Target, the bacterial divalent-cation tolerance protein CutA: MKSSEKLCWVYMTAGSLEEAKNIGQKLVEQNLAACVNLLENMTSIYKWEDKLEEGQEVVMIAKTRKTLMPKLIEVVKSHHGYDCPCILELPIQGGNPDFLKWILGETDVKYNPPI

Starting antibody Fv: VH: EVQLVQSGAEVKKPGASVKVSCKASGYSFTRYKMYWVRQAPGQGLEWIGEIRTRSGETNFNEKFKSRATLTVDTSTSTAYLELSSLRSEDTAVYYCARKTLGDYWGQGTLVTVSS VL: DIQMTQSPSSLSASVGDRVTITCKASQNIFSFLAWFQQKPGKAPKGLIYSAKYLLSGVPSRFSGSGSGTDFTLTISSLQPEDFATYYCQQDYNGRFTFGQGTKVEIK

Co-folded model of the target and the binder:
């Protein structure tokens, strides 16, 4: 597989469904992800500044090209309310070839910036 | 309950500086970005910039970049906007807001610049 | 900078009227537009994100539409509490810009 065709999941979290939808739409409309899945009712447990915290969040899973990760991270960080948002790349090793080609097709569109 | 409480009104002369505070409560201060907006009397809203509350990293409207300073004090959960070289057109209500979709806003701080 | 131009700058309407406010961007911002409501002496309140989605707690009489450069906020049946100033805001490039506002006054 060419490096330009390497695919990944992008695991992210958001503080609300509204935020997750907003960010997900930005990624799909700009062809930075083929799709973004949103899963509600996630309970997170973590330490923050030496305090054990528990919170309700939304899981976001984007499917995209590895080569788009720098731009995807930039866009998510810029629009995310969190100071340090969770944005993690997980490699896709394989799958349904038709679906993998669909991801490539949806992320191979030339960006036409509004200038 | 999330609250952002800003410092009181200020009267300044041209050429002076002003420092507006925004004390946060009801949430983990360093988890969310903070941004600042101003509104001149009878005018619309103008974005000044934002700050990452853990790292102190900032992003500014170019109009303000040379005169505005954004800082935080994490020990008191307080954000600050300092605007230097004040002019009469800097007379405005200054708002802090926690960066989330559906934002939480401070009550505003009137800064009057008059000779 | 991305310029946001609202029309009209003000309007008068009666309770029960359908109100339409438009916002034009100086360049394509896809659907990355929010609408805010502001009452005198108060901070702005978010209404709509991504051009068309209502924020939690916003009444269903508010709706948004548009993409690209042309966007519309509609209030289907104006209520007494809706008399306020409305702002559009672009959120395309991480550097917010706002329209100049549309004041909705009671007739």
């Amino acid at each position: 597989m060419k490096s330009s065709e390497k695919l990944c999941w992008v695991y992210m979290t958001a503080g609300s469904l509204e935020e997750a939808k907003n960010i997900g739409q930005k990624l799909v409309e700009q062809n930075l992800a083929a799709c973004v899945n949103l899963l509600e009712n996630m309970t997170s447990i973590y330490k923050w500044e030496d305090k054990l915290e528990e919170g309700q969040e939304v899981v976001m899973i984007a499917k995209t090209r590895k080569t788009l990760m720098p731009k995807l991270i930039e866009v998510v960080k810029s629009h995310h309310g969190y100071d340090c948002p969770c944005i993690l790349e997980l490699p896709i090793q394989g799958g349904n070839p038709d679906f993998l080609k669909w991801i490539l097709g949806e992320t191979d569109v030339k960006y036409n910036p509004p200038i | 309950e999330v609250q952002l409480v800003q410092s009181g009104a200020e009267v300044k002369k041209p050429g002076a500086s002003v420092k507006v505070s925004c004390k946060a409560s009801g949430y983990s201060f360093t988890r969310y970005k903070m941004y600042w907006v101003r509104q001149a009397p009878g005018q619309g809203l103008e974005w000044i910039g934002e700050i990452r509350t853990r790292s102190g990293e900032t992003n500014f409207n170019e109009k303000f970049k040379s005169r505005a300073t954004l800082t935080v004090d994490t020990s008191t959960s307080t954000a600050y906007l300092e605007l230097s070289s004040l002019r009469s057109e800097d007379t405005a209500v200054y708002y802090c807001a926690r960066k989330t979709l559906g934002d939480y806003w401070g009550q505003g701080t009137l800064v009057t610049v008059s000779s | 900078d991305i310029q946001m131009t609202q029309s009209p700058s003000s309007l008068s309407a009666s309770v029960g009227d359908r109100v339409t406010i438009t916002c034009k961007a100086s360049q394509n911002i896809f659907s990355f537009l929010a609408w805010f409501q502001q009452k005198p002496g108060k901070a702005p309140k978010g209404l709509i994100y991504s051009a068309k989605y209502l924020l939690s707690g916003v009444p269903s009489r508010f709706s948004g539409s548009g993409s690209g450069t042309d966007f519309t906020l509609t209030i289907s049946s104006l209520q007494p509490e809706d008399f306020a100033t409305y702002y559009c805001q672009q959120d395309y490039n991480g550097r917010f810009t706002f329209g100049q506002g549309t004041k909705v006054e009671i007739k």

The site combined a helical face running from Glu18 to Gln30, a helix end and loop from Lys77 to Asp83, and a largely strand patch of Tyr46, Trp48, Glu49, Glu53 and Glu57. Antibody residues are marked HC (heavy chain) or LC (light chain), unmarked residues belong to CutA, and numbering is sequential along each chain. All structures and binding outcomes here were computed, not measured. Each step was compared with the reference, the best design up to that point.

Step 1 combined HC Arg31Gln, LC Tyr53Glu and LC Asp91Asn. The arginine had paired with Glu57 and lain against Tyr46 and Tyr82, the tyrosine had grazed Gln25, and the aspartate had paired with Lys26. The set was predicted to be very unfavorable for binding. No reliable pose emerged, perhaps because two salt-bridging charges were removed at once.

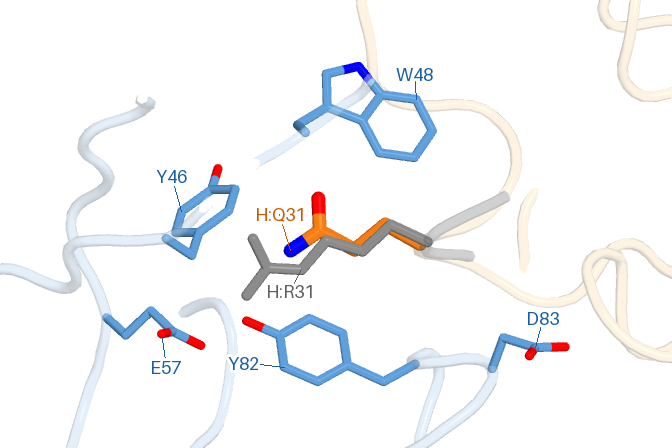
HC Arg31Gln near Tyr46, Glu57 and Tyr82, with the old side chain gray, the new one orange and target residues blue. Each close-up shows one of several predicted models, with close polar atoms joined by dashes; the text counts only contacts that most of the models share.

Step 2 made LC Phe30Leu, Tyr53Asn and Asn93Gly. The phenylalanine had rested on Glu29, the tyrosine had grazed Gln25, and the asparagine had lacked a steady partner. What these mutations did was boost predicted binding, and they became part of the reference. LC Leu30 kept the Glu29 contact, LC Asn53 hydrogen-bonded to Gln25, and LC Phe32 shifted from Glu29 to His79. An amide plausibly suited Gln25, though no mutation could be credited alone.

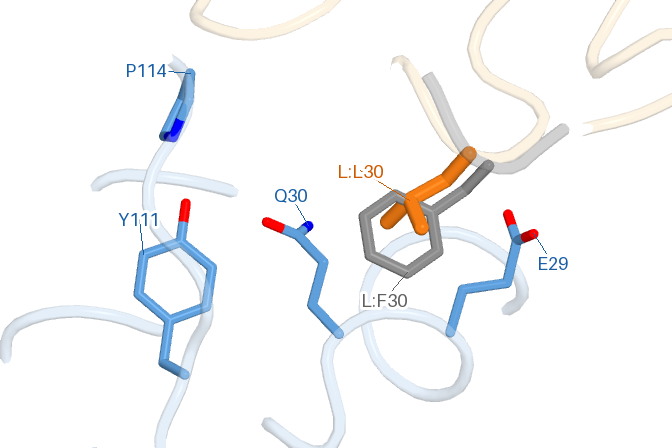
LC Phe30Leu beside Glu29 and Gln30.

Step 3 changed CDR-H3 with HC Thr100Gly and Leu101Val. The threonine had made no lasting contact, while the leucine had sat against Glu18, Glu19 and Asn22. The pair pushed predicted binding upward and was carried forward. The valine kept all three partners and added a backbone hydrogen bond to Glu19, and HC Arg52 gained a salt bridge to Asp83. Smaller residues probably let the loop settle against the helix.

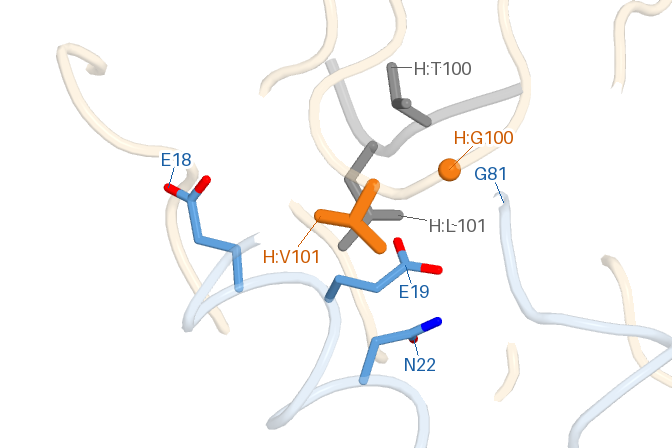
HC Leu101Val and Thr100Gly with Glu18, Glu19, Asn22 and Gly81.

Step 4 tried HC Ser28Tyr, HC Tyr32Lys and LC Tyr49Leu. The serine had brushed Trp48 and Glu53, the HC tyrosine had covered Gly81 and Tyr82, and the LC tyrosine had spanned Glu18, Lys21 and Asn22. The bottom line was much poorer predicted binding. HC Tyr28 engaged both its neighbors, but HC Lys32 kept only Tyr82 and LC Leu49 only Asn22. Losing two broad rings likely outweighed the gain.

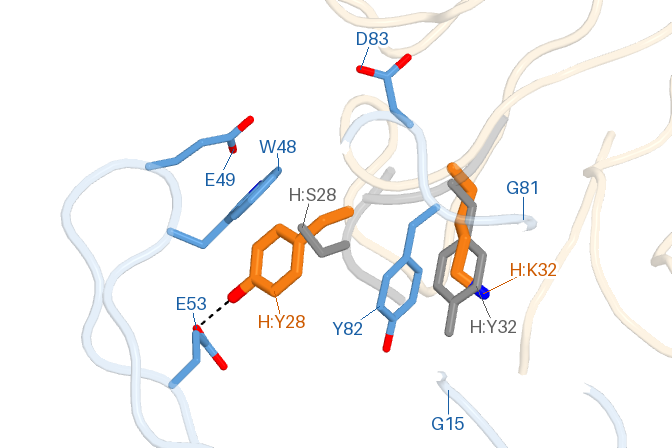
HC Tyr32Lys and Ser28Tyr with Trp48, Glu53, Gly81 and Tyr82.

Step 5 introduced HC Lys33Arg, HC Val101Phe and LC Ser31Ala. The lysine had bonded to the backbone of Lys77 and His80, the valine's backbone to Glu19, and the serine to Glu29. In the model, this was strongly unfavorable for binding. The arginine traded Lys77 for Ser78, the Glu19 and Glu29 bonds vanished, and HC Thr30 let go of Trp48 and Glu49. These scattered polar losses probably added up.

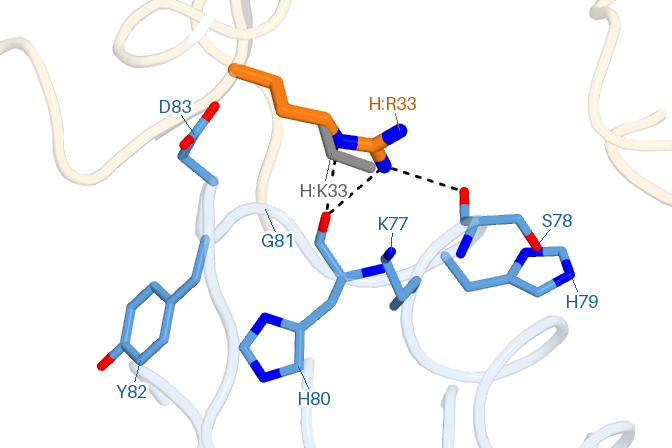
HC Lys33Arg against the stretch from Lys77 to Asp83.

Step 6 altered CDR-L2 with LC Ser50Arg, Asn53Ser and Ser56Leu. The old residues had hydrogen-bonded to Asn22 and Gln25, to Gln25, and to Glu18, respectively. What the trio did was reduce expected binding. The arginine formed a salt bridge with Glu18, but the other two positions fell out of contact and LC Tyr49 lost Glu18 and Lys21. The long side chain may have crowded its neighbor off the helix.

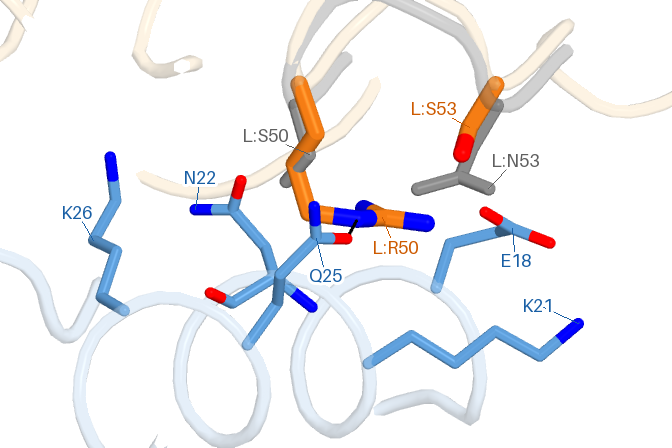
LC Ser50Arg and Asn53Ser with Glu18, Lys21, Asn22 and Gln25.

Step 7 brought in HC Lys33His, LC Ser50Glu and LC Leu55Asn. The lysine had bonded to the Lys77 and His80 backbone, the serine to Asn22 and Gln25, and the leucine had skimmed Glu18. Together they pushed predicted binding sharply downward. The histidine lost both side-chain bonds, presumably lacking lysine's reach and charge. The glutamate paired with Lys26 but sat near Glu29, where repulsion was likely.

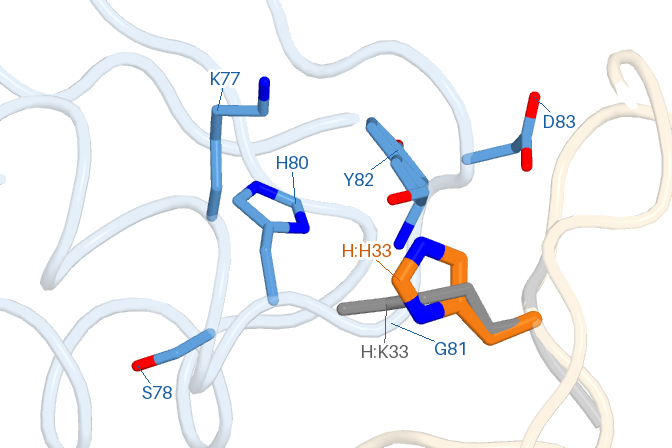
HC Lys33His near Lys77, His80, Gly81 and Asp83.

Step 8 paired HC Arg31Tyr with LC Gly94Thr. The arginine had engaged Tyr46, Glu57 and Tyr82, and the glycine had just reached Ser78. The modelled result was poorer binding. The tyrosine nestled among Tyr46, Trp48 and Tyr82, while the threonine only brushed Ile115. Aromatic packing apparently could not replace the Glu57 salt bridge.

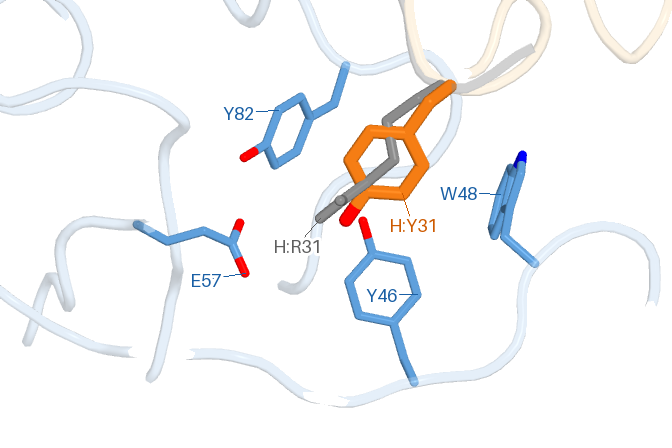
HC Arg31Tyr among Tyr46, Trp48, Glu57 and Tyr82.

Step 9 made HC Gly100Ser and LC Phe32Tyr. The glycine had lightly touched Glu19 and Gly81, and the phenylalanine had lain across Lys26, Gln30 and His79. The pair was predicted to be unfavorable for binding. The tyrosine added hydrogen bonds to Lys26 and Gln30, and the serine touched what glycine had. Those contacts did not explain the drop, although HC Arg52 lost its Asp83 salt bridge.

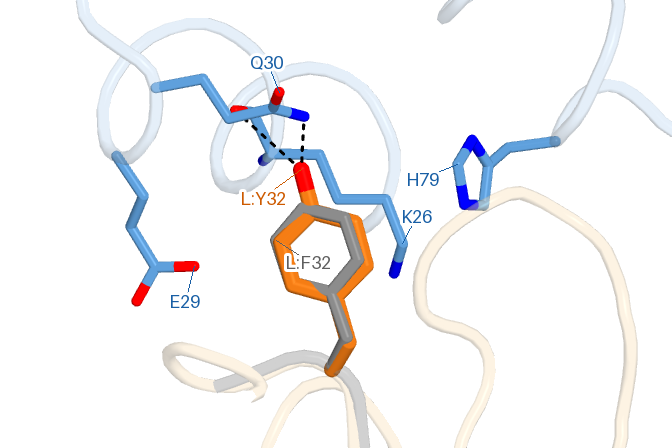
LC Phe32Tyr with Lys26, Gln30 and His79.

Step 10 combined HC Arg54Lys, HC Gly100Pro and LC Phe32Glu. The arginine had leaned on Trp48, the glycine had skimmed Glu19 and Gly81, and the phenylalanine had bridged Lys26, Gln30 and His79. Their effect was to cut computed binding steeply. The lysine paired with Glu49 and the glutamate with Lys26, but the glutamate gave up His79 and approached Glu29. Repulsion there, and a proline constraining CDR-H3, were plausible costs.

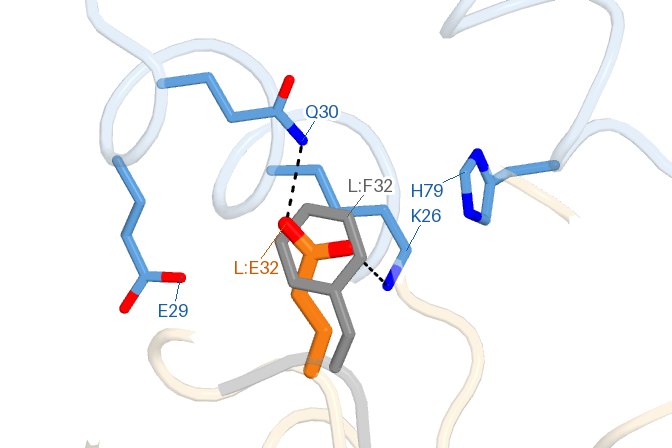
LC Phe32Glu with Lys26, Glu29, Gln30 and His79.

Step 11 tried LC Ser31Thr, Leu55Val and Asp91Arg. The serine had bonded to Glu29, the leucine had grazed Glu18, and the aspartate had engaged Lys26 and His79. These drove predicted binding far downward. The model found no dependable pose, and a positive charge facing Lys26 was the likeliest cause.

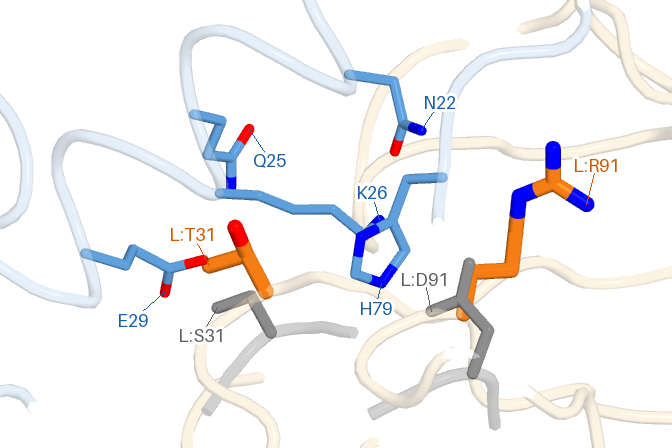
LC Asp91Arg and Ser31Thr, laid onto the earlier design's pose, with Lys26, Glu29 and His79.

Step 12 made HC Gly100Thr, HC Val101Ile and LC Leu30Phe. The glycine had skimmed Glu19 and Gly81, the valine had sat on Glu18, Glu19 and Asn22, and the leucine on Glu29 and Gln30. The bottom line was weaker predicted binding. The isoleucine and phenylalanine packed as before, but the threonine lost touch and the backbone bond to Glu19 disappeared, again suggesting little room in CDR-H3.

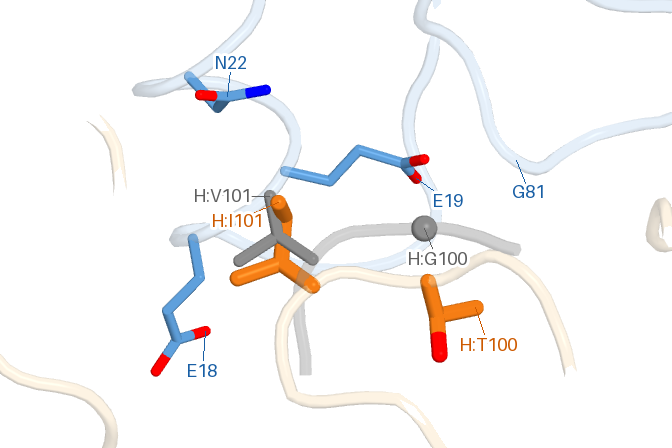
HC Val101Ile and Gly100Thr with Glu18, Glu19, Asn22 and Gly81.

Step 13 introduced HC Ser28Thr, HC Arg52Gly and LC Lys52Arg. The serine had brushed Trp48 and Glu53, the arginine had paired with Asp83 while lying near Lys77, and the lysine had had no steady partner. The set was predicted to be favorable for binding and became the reference. The threonine packed on Trp48 and bonded to Glu53. The glycine surrendered the salt bridge, but HC Ser55 now hydrogen-bonded to Asp83, and relief from Lys77 repulsion may have helped. LC Arg52 stayed out of contact.

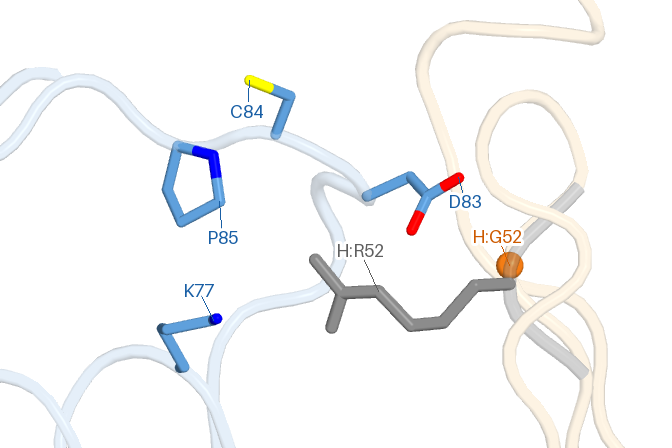
HC Arg52Gly near Lys77 and Asp83.

Step 14 combined HC Thr30Val, HC Arg31Phe and LC Ser31Gln. The threonine had bonded to Trp48 and Glu49, the arginine to Tyr46 and Glu57, and the serine to Glu29. What they did was lower expected binding. All those bonds went, leaving the valine on Trp48, the phenylalanine on Tyr46 and the glutamine hardly reaching Glu29. Nonpolar contact seemed a poor substitute.

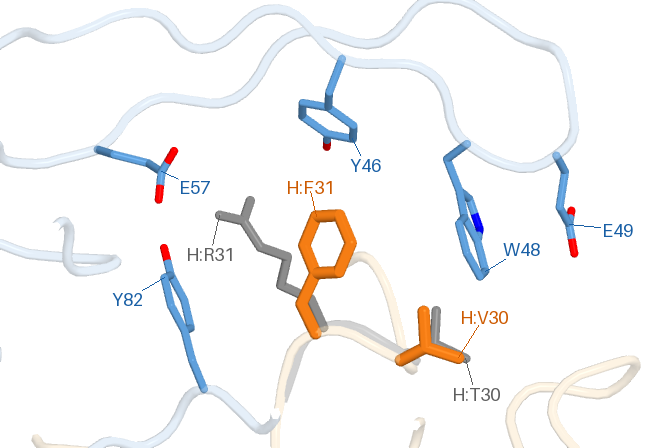
HC Arg31Phe and Thr30Val with Tyr46, Trp48, Glu49 and Glu57.

Step 15 tried HC Tyr32Ile, LC Leu30Trp and LC Asp91Glu. The tyrosine had covered Gly81 and Tyr82, the leucine had rested on Glu29, and the aspartate had paired with Lys26. The three pushed modelled binding downward. Each replacement kept those partners, and the tryptophan added Gln30 and a bond to the Glu29 backbone, so the contacts offered no clear explanation.

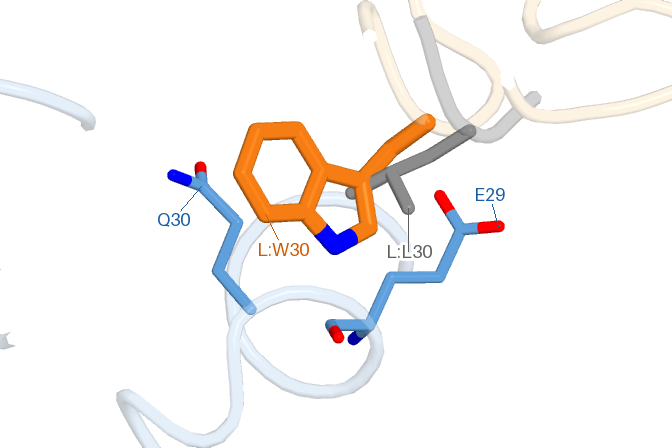
LC Leu30Trp beside Glu29 and Gln30.

Step 16 made HC Gly100Ile, HC Val101Ala and LC Arg52Ser. The glycine had skimmed Glu19 and Gly81, the valine had held Glu18, Glu19 and Asn22, and the arginine had been free of the target. The predicted outcome was poorer binding. None of the new residues made steady contact. Alanine was probably too short for the helix, and isoleucine too bulky for the glycine's place.

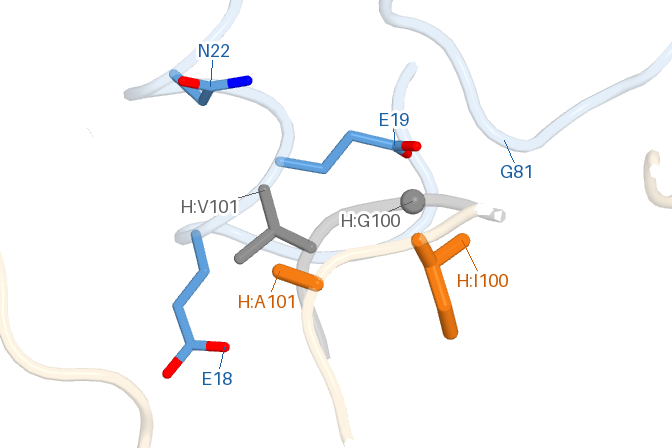
HC Val101Ala and Gly100Ile with Glu18, Glu19, Asn22 and Gly81.

Step 17 combined HC Arg31Tyr, HC Arg54Lys and LC Phe32Ile. The first arginine had engaged Tyr46, Glu57 and Tyr82, the second Trp48 and Asp83, and the phenylalanine Lys26, Gln30 and His79. This was predicted to be unfavorable for binding. The lysine preserved its predecessor's contacts, but the tyrosine lost Glu57 and Tyr82, the isoleucine kept only Lys26, and LC Asp91 no longer paired with Lys26. The two missing salt bridges likely mattered.

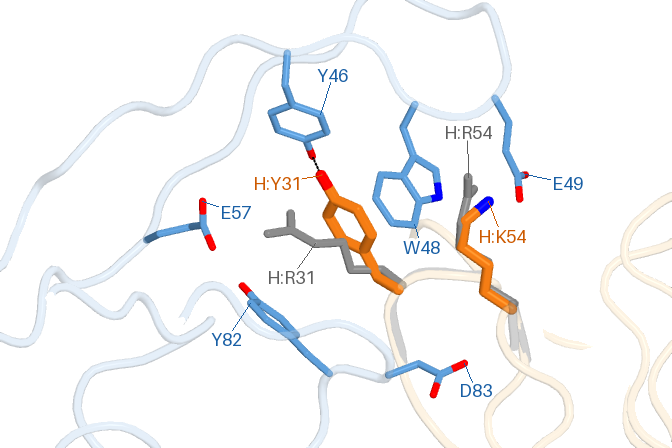
HC Arg31Tyr and Arg54Lys with Tyr46, Trp48, Glu57 and Asp83.

The best design was the one from step 13, with a confidently modelled interface and far better predicted binding than the start. It carried HC Ser28Thr, Arg52Gly, Thr100Gly and Leu101Val, plus LC Phe30Leu, Lys52Arg, Tyr53Asn and Asn93Gly.

Its sequence: VH: EVQLVQSGAEVKKPGASVKVSCKASGYTFTRYKMYWVRQAPGQGLEWIGEIGTRSGETNFNEKFKSRATLTVDTSTSTAYLELSSLRSEDTAVYYCARKGVGDYWGQGTLVTVSS VL: DIQMTQSPSSLSASVGDRVTITCKASQNILSFLAWFQQKPGKAPKGLIYSARNLLSGVPSRFSGSGSGTDFTLTISSLQPEDFATYYCQQDYGGRFTFGQGTKVEIK

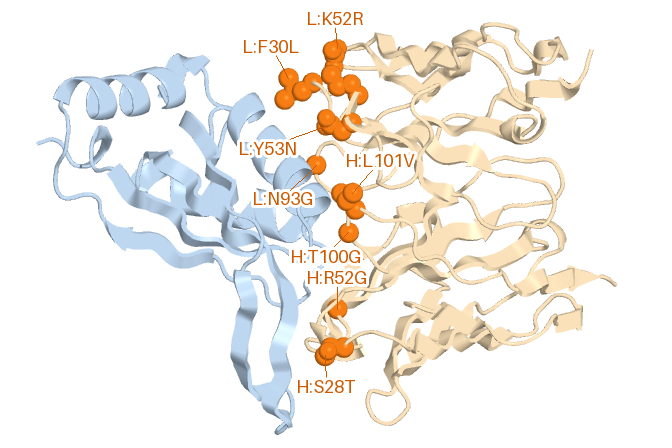
The whole final complex, with the target pale blue, the binder pale orange and side chains that differ from the start as orange spheres.

Since mutations always came in groups, the preferences at single positions remain inferences. The predictions favored three charged anchors: HC Arg31 against Glu57, LC Asp91 against Lys26, and HC Lys33 against the backbone of Lys77 and His80. They favored aromatic rings at HC 32 over Gly81 and Tyr82, at LC 49 along the helix, and at LC 32, where phenylalanine spanned Lys26, Gln30 and His79. Small hydroxyl side chains suited the polar partners, with HC Thr28 and Thr30 around Trp48, HC Ser55 at Asp83, LC Ser31 at Glu29 and LC Ser50 at Asn22. Glycine at HC 52 and a compact HC Gly100 and Val101 completed the preferred fit.

The predictions argued against removing the anchoring charges, placing acids near Glu29, adding any side chain at HC 100, or exchanging hydrogen bonds for hydrophobic bulk. A new salt bridge was no guarantee of better predicted binding when established contacts were lost with it.